Designing a minibinder against a Planctomycetia SRPBCC domain-containing protein

This site asks a binder to cover methionines and aromatic rings spread over loops, strands and a helical stretch, while accommodating the acidic and basic side chains among them. Burying the nonpolar surface should pay, but stranding a charge in the process can cancel the gain. The target is an SRPBCC domain-containing protein from Planctomycetia, or possibly one domain of it. Every structure and outcome here is a prediction, with no affinity measurement behind it.

Target sequence: MVSGTKPQNSFETSVIERVVEIDAPIEFAFAAILDQLGRDCEMPGGKAFPMHLETWPGGRWFRDLGDNTGHLWGHVQVIKPPTLIEITGPLMMSYAAINHLSYRLSKEGMASKLIFRHQAAGLLNTEHLDGLSLGWEYWIDRVRKLATVKAKDAS

Starting binder sequence: GDDDEEEEEIKKKLKSLVYLLENLNDDDDKEEAKQVIQKVVDEAMKDLEEDDDKGDINKEIKLILFVAWITVLDAFDDEFFEKFLKILLN

Backbone model:
């Protein structure tokens, strides 16, 4: 099964999926997703990591570091407020890999259910994917918290 | 070898990152990023020395390296970033 610790030419795929409940109505949950993907993004540990997200089909998701410098994480593949946003692109993988992210929301009474899915394909690195899986747990937890705050503030 | 062989590989990667950071002939624009990465590396090294629970410590170290990876991508030029990736991916 394992051919070595660093397969350099192996094409691999990976899937990370998380299903969580968000104690907020779906519109606040969707807004929280956009905020966490955008200006309210934080790295694990709490350091601010603002991103730019253009919320339309083909919109960019990227880091603007000034002086025409930055990193494209992807483009919006699908956006259907308040239920769905899909993003495709390299994320932080500055190597030969492609990714698809899906945030799908559904109503559950006064609350929401989020199905998050990250699919990756290419010359993947297991250590990066393990770390990213933990990063997604952090970022999804922030979506839950932001959504609850938004719902409370609007009441 | 022993159960420390994976831990020693992680320590080697962390020491290589420290060396790379110390040999930056840089300006003040990168100092904040260097300090963040240095702090993350120092915390990982400390956790390796103090904690016998290898399962939890390995997960924390992988998360710390993930944070460092993204931070280096933002803060340094392509040449430095390629050296950083080589350390992590090898």
């Amino acid at each position: 099964m394992v051919s070595g610790t660093k397969p350099q030419n192996s094409f691999e795929t990976s899937v990370i999926e998380r299903v969580v409940e968000i104690d907020a109505p779906i519109e606040f949950a969707f807004a929280a997703i956009l905020d966490q993907l955008g200006r309210d993004c934080e790295m694990p540990g709490g350091k601010a990591f603002p991103m730019h997200l253009e919320t339309w089909p083909g919109g960019r998701w990227f880091r603007d570091l000034g002086d025409n410098t930055g990193h494209l994480w992807g483009h919006v593949q699908v956006i259907k407020p308040p239920t769905l946003i899909e993003i495709t692109g390299p994320l932080m993988m500055s190597y030969a890999a492609i990714n698809h992210l899906s945030y799908r929301l559904s109503k559950e009474g006064m609350a929401s259910k989020l199905i998050f899915r990250h699919q990756a394909a290419g010359l993947l690195n297991t250590e990066h994917l393990d770390g990213l899986s933990l990063g997604w747990e952090y970022w999804i937890d922030r979506v839950r918290k932001l959504a609850t705050v938004k719902a409370k503030d609007a009441s | 070898g022993d159960d420390d062989e994976e831990e020693e590989e992680i320590k080697k990667k962390l020491k290589s990152l420290v060396y790379l950071l110390e040999n930056l002939n840089d300006d003040d624009d990168k100092e904040e990023a260097k300090q963040v990465i240095q702090k993350v590396v120092d915390e990982a090294m400390k956790d390796l020395e103090e904690d016998d629970d290898k399962g939890d410590i390995n997960k924390e170290i992988k998360l710390i390296l993930f944070v460092a990876w993204i931070t280096v991508l933002d803060a340094f030029d392509d040449e430095f970033f390629e050296k950083f990736l080589k350390i992590l991916l090898n």

The starting binder is a 90-residue helical protein that meets the target mainly through its third helix. There Leu63, Phe66, Val67, Trp69, Ile70 and Leu73 form a nonpolar face, while Lys62 and Asp74 pair with the target's Asp130 and Arg63. All substitutions are in the binder, and each mutant is made from and compared with the incumbent, the best design so far.

The mutant K39A, K59R, F66W ranks better and becomes the incumbent. Trp66 keeps the phenylalanine's contacts with the target's Gly131, Leu132, Gly135 and Trp139, and also reaches Met43 and Pro44. Glycines leave room on a helix surface, which plausibly suits a broad ring. Arg59 stays against target Leu134 and adds a salt bridge to Glu137. Ala39 settles on target Gly45 and Lys47, where the lysine had no lasting contact. Elsewhere, binder Glu32 pairs with target Arg63, and binder Val36 and Val40 pick up Met43 and Pro44. The three substitutions share the credit.

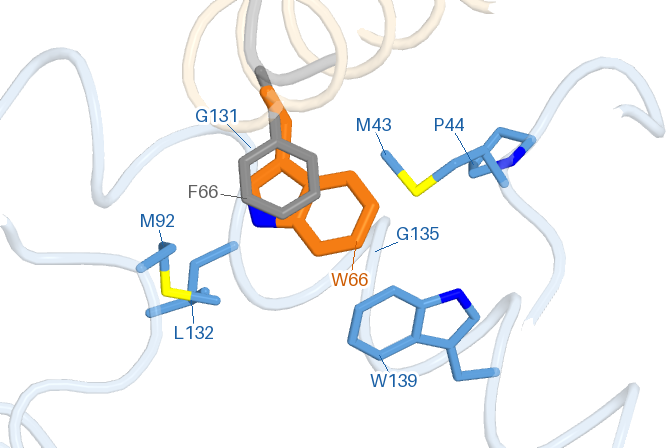
F66W beside target Met43, Pro44, Gly131, Gly135 and Trp139, with the old side chain gray, the new one orange and the target's residues blue. Here and below, any dashes link polar atoms that lie close in one sampled model; some don't hold up in repeat predictions, and the text doesn't count them.

With E43D, K62R and L89A, the design ranks far worse, and no reliable complex is predicted. In the incumbent, Glu43 hydrogen-bonds to the backbone of target Gly45, Lys62 lies against Asp130, and Leu89 against Glu127. Both charges are conserved, but a shorter acid, a bulkier base or a truncated leucine could each spoil the fit.

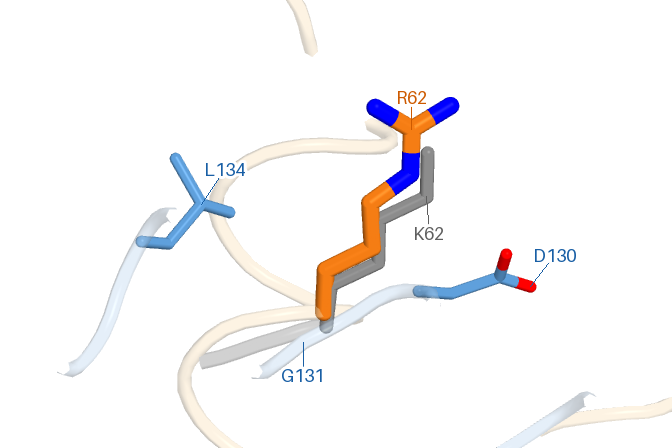
K62R near target Asp130, Gly131 and Leu134.

The pair L63F, T71M ranks worse. Phe63 retains the leucine's contacts with target Pro44 and Leu134 and adds Tyr138, while Met71 meets Met43 and Phe49, the latter only grazed by the threonine. Despite these and other gains, binder Trp69 leaves target Met92 and Met93, and Ala39 leaves Gly45. The extra bulk may shift the binder, trading established packing for new.

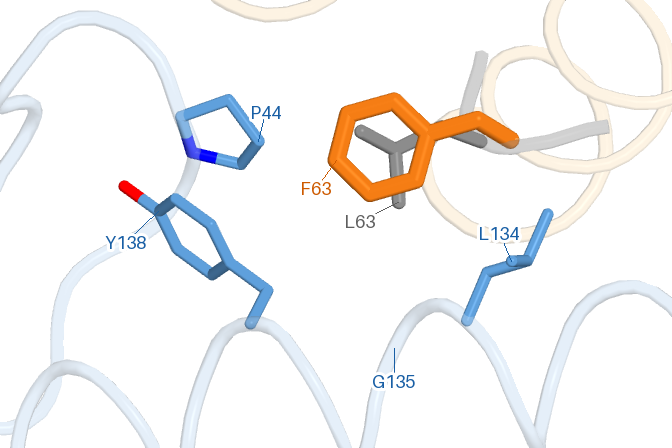
L63F with target Pro44, Leu134, Gly135 and Tyr138.

Combining V36D with L73Y gives a far worse ranking and no dependable binding mode. Val36 normally rests on the target's Met43 and Lys47, and Leu73 on its His71, Met92 and Ser94. Aspartate might complement the lysine but would put a charge against methionine, and tyrosine may be too large for the leucine's place.

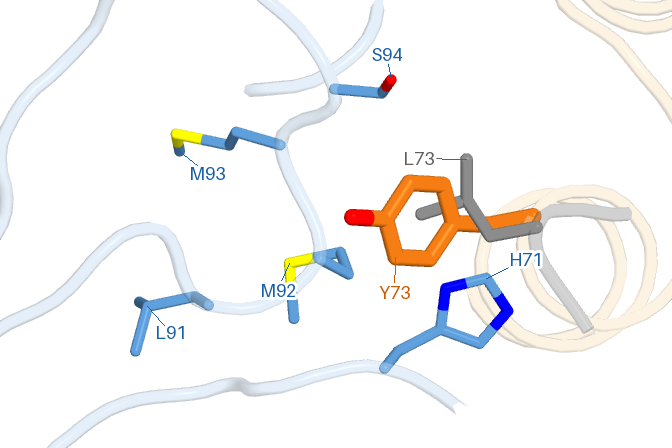
L73Y among target His71, Met92 and Ser94.

K62V with L73P ranks far worse, leaving the binder's placement uncertain. Valine drops the positive charge beside target Asp130. Proline removes the leucine from His71 and Met92 and, lacking a backbone amide hydrogen, probably distorts the end of the third helix.

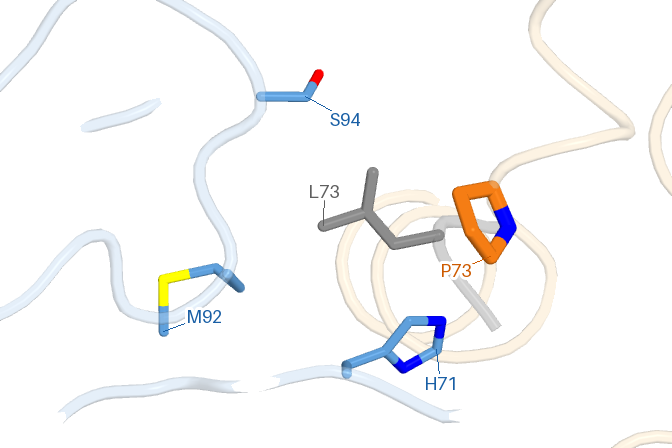
L73P next to target His71, Met92 and Ser94.

The mutant carrying V36W and W69S ranks far worse, with no trustworthy model of the complex. Tryptophan may crowd the spot that valine fills against target Met43 and Lys47. Serine removes a ring that lies on the target's Met92, Met93 and Tyr95 and hydrogen-bonds to His128. Either could be responsible.

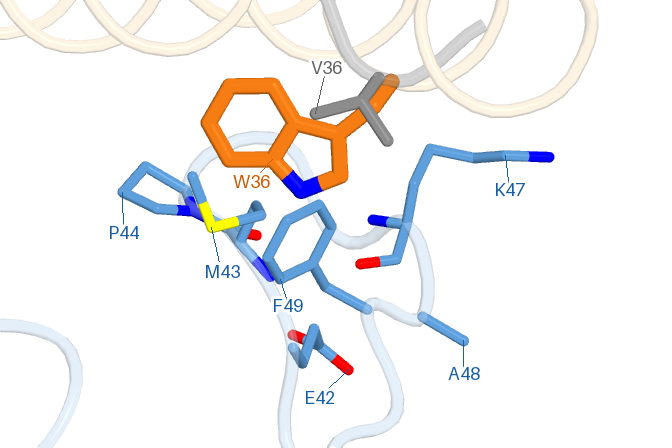
V36W overlaid on the earlier design's pose, near target Met43, Lys47 and Phe49.

For E43L plus W66L, the ranking is far worse and the docking unreliable. Leu43 cannot make the glutamate's hydrogen bond to target Gly45, and Leu66 is unlikely to span the gap from the target's Met43 to its Trp139 as tryptophan does.

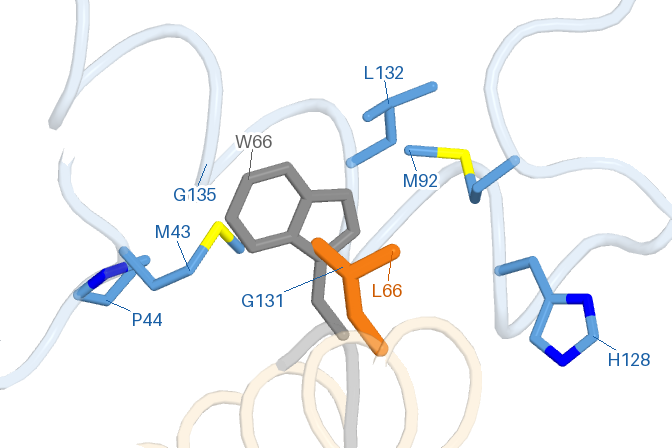
W66L facing target Met43, Pro44, Gly131, Leu132 and Gly135.

W69L and I70L together rank far worse and yield no convincing complex. Leucine at 69 forfeits the hydrogen bond to target His128. Ile70 sits among the target's Met43, Phe49, Trp73 and Met92, and although leucine is the same size, its different branching may fit that cluster poorly.

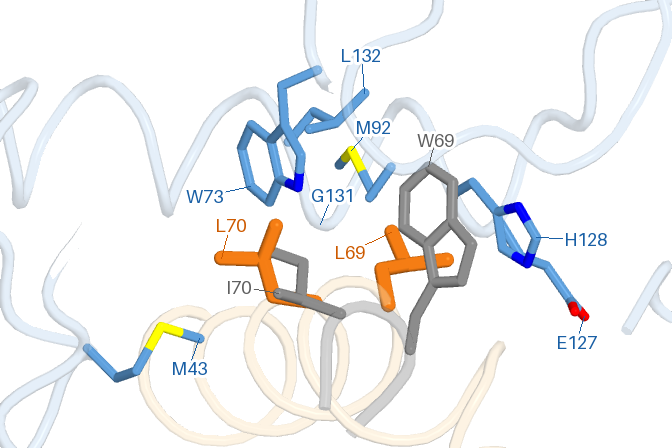
I70L and W69L with target Met43, Trp73, Met92 and His128.

The triple mutant A39S, L63S, W69F ranks far worse, without a credible docked arrangement. The serines bring hydroxyls to places where Ala39 meets target Gly45 and Lys47 and Leu63 covers Pro44 and Leu134, which may weaken nonpolar packing. Phenylalanine remains aromatic but has no hydrogen-bond donor for target His128.

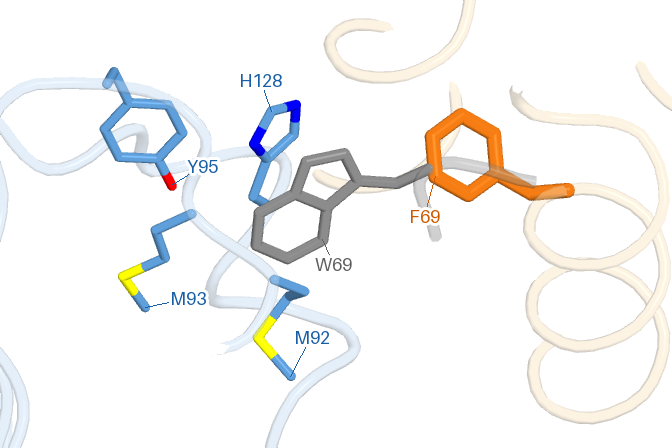
W69F superimposed on the earlier design's pose, beside target Met92, Met93, Tyr95 and His128.

Introducing W66S, T71V and L73N makes the design rank worse. Of the tryptophan's partners, Ser66 keeps only target Gly131. Asn73 exchanges the leucine's packing for a hydrogen bond to the backbone of target Met92, and Val71 skims Phe49 much as threonine does. The complex persists, so neither Trp66 nor Leu73 is indispensable in the model, but the new hydrogen bond apparently does not repay the lost burial.

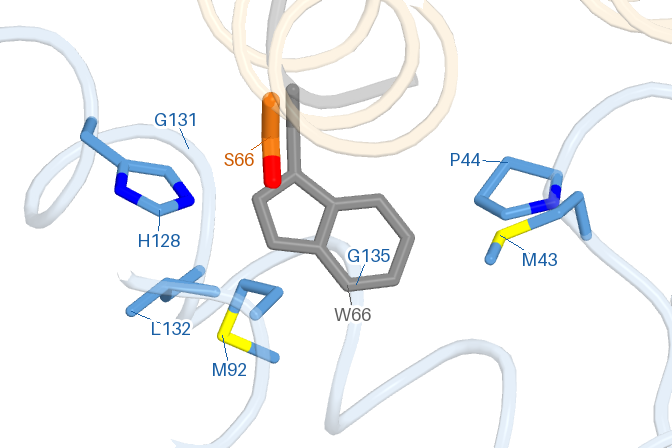
W66S opposite target Met43, Pro44, Gly131 and Leu132.

A39T with D74E ranks far worse, and the prediction finds no firm placement. Threonine adds a branch where alanine sits close to target Gly45 and Lys47. Asp74 pairs with target Arg63 while touching Phe49 and Leu65, so a longer acid could keep the charge yet miss the geometry.

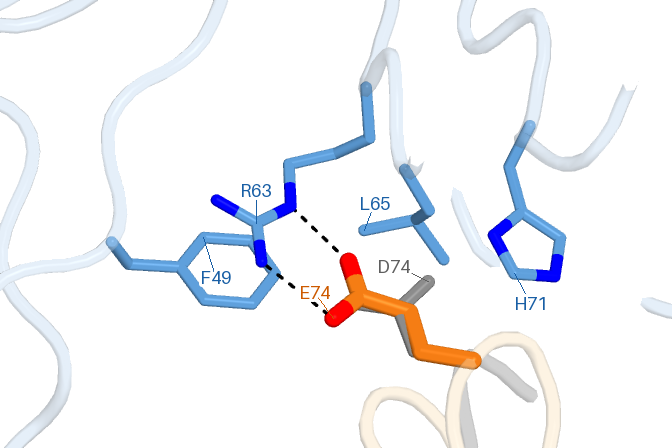
D74E near target Phe49, Arg63, Leu65 and His71.

The combination of E43L and R59N ranks far worse, with the binding mode unresolved. It removes the side chains that hydrogen-bond to target Gly45 and pair with Glu137. E43L has now appeared in two such mutants, which casts suspicion on it without isolating it.

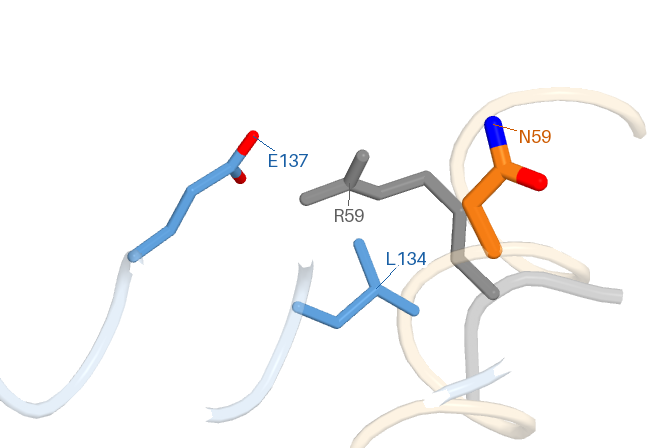
R59N placed on the earlier design's pose, with target Leu134 and Glu137.

The mutant W69R, F80L ranks better and takes over as the incumbent. Arg69 touches only target His128, giving up the tryptophan's hydrogen bond and its packing on Met92, Met93 and Tyr95. Position 80 has no persistent target contact before or after. Binder Thr71 closes on target Phe49, while Leu73 loses Ser94. These contacts do not explain the gain. They do show that tryptophan is dispensable at 69, so its loss need not account for the earlier outcomes with serine, leucine or phenylalanine there.

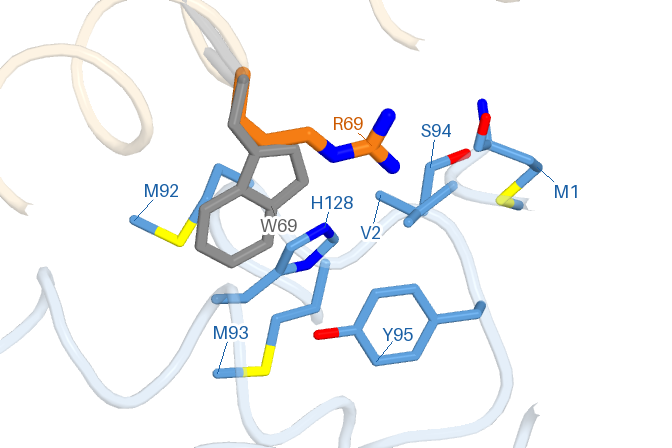
W69R beside target Met92, Met93, Tyr95 and His128.

With E32R, T71F and L89S, the ranking is far worse. Arg32 replaces a salt bridge to target Arg63 with a close approach of like charges, the most evident liability. Phe71 loses the threonine's contact with target Phe49, and binder Glu43 loses its hydrogen bond to Gly45. Ser89, like the leucine, only brushes target Glu127.

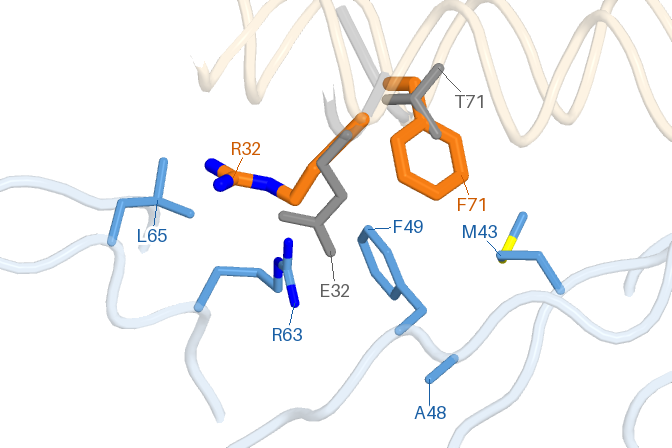
E32R and T71F near target Met43, Phe49, Arg63 and Leu65.

V36I with V40A ranks better, and both substitutions pass into the incumbent. Ile36 keeps the valine's contacts with target Met43 and Lys47 and extends to Phe49, which binder Thr71 now releases. Ala40 only grazes target Pro44 and Gly45, whereas the valine sat against Pro44, and binder Lys62 gains Leu134. Growing one side chain while trimming another a turn away may seat the second helix better on this loop.

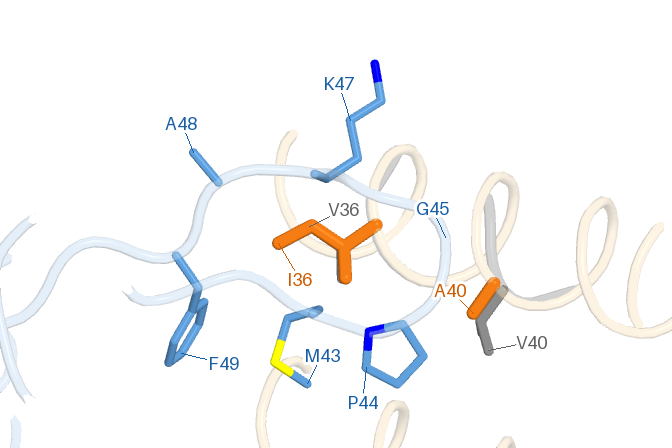
V36I and V40A along target Met43, Pro44, Gly45, Lys47 and Phe49.

The substitutions Q35E and V67A produce a design that ranks worse. Glu35 stays as marginal to target Lys47 as the glutamine, forming no salt bridge. Ala67 hardly reaches target Met43 and Pro44, which the valine covers. That loosening is the likelier cost, despite new contacts from binder Lys62 to Gly131 and Thr71 to Phe49.

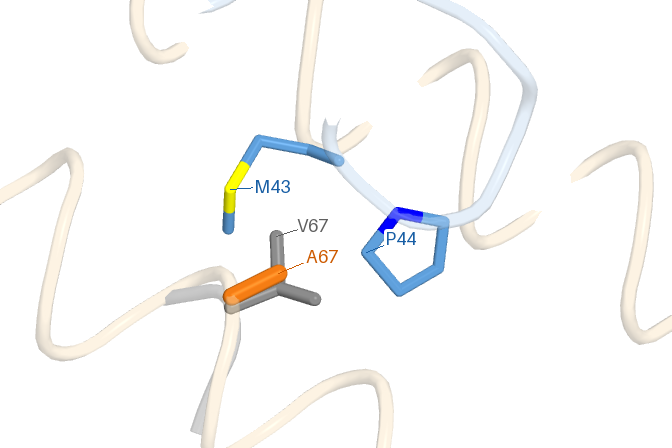
V67A facing target Met43 and Pro44.

I36L, L63R and D74L together rank far worse, and no well-supported complex emerges. Leu36 changes the branching against target Met43, Lys47 and Phe49. Arg63 in the binder brings a charge to the nonpolar Pro44 and Leu134, while Leu74 cannot pair with the target's own Arg63. Their separate costs are unknown.

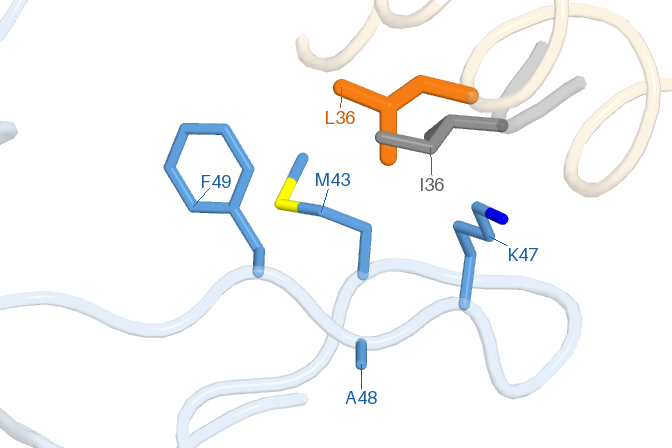
I36L with target Met43, Lys47, Ala48 and Phe49.

The best design overall carries V36I, K39A, V40A, K59R, F66W, W69R and F80L. It ranks far better than the start, and its interface is predicted with confidence.

Final binder sequence: GDDDEEEEEIKKKLKSLVYLLENLNDDDDKEEAKQIIQAAVDEAMKDLEEDDDKGDINREIKLILWVARITVLDAFDDELFEKFLKILLN

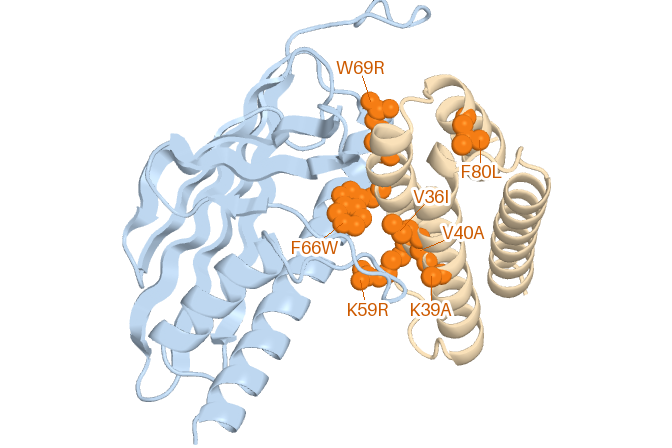
The whole final complex, with the target pale blue, the binder pale orange and the side chains that differ from the start as orange spheres.

The predictions favor a closely fitted nonpolar core, though no substitution is tested alone. On the binder's third helix, that means tryptophan at 66 to bridge the target's Met43 and Pro44 to its Gly131, Gly135 and Trp139, with medium aliphatic side chains around it: Leu63, Val67, Ile70 and Leu73. On the second helix, they favor isoleucine at 36, reaching target Phe49, and alanines at 39 and 40 beside the loop around Gly45.

Around that core, the favored binder offers Glu32 and Asp74 to target Arg63, Arg59 to Glu137, Lys62 to Asp130 and Glu43 to Gly45. Position 69 accepts arginine beside target His128 and needs no aromatic ring. The predictions argue against a positive charge facing target Arg63, polar side chains in the core, proline at 73, extra bulk at 63 or 71, and smaller residues at 66 or 67. Even conservative swaps at 43, 70 and 74 appear only in mutants that rank far worse, so they warrant testing one at a time.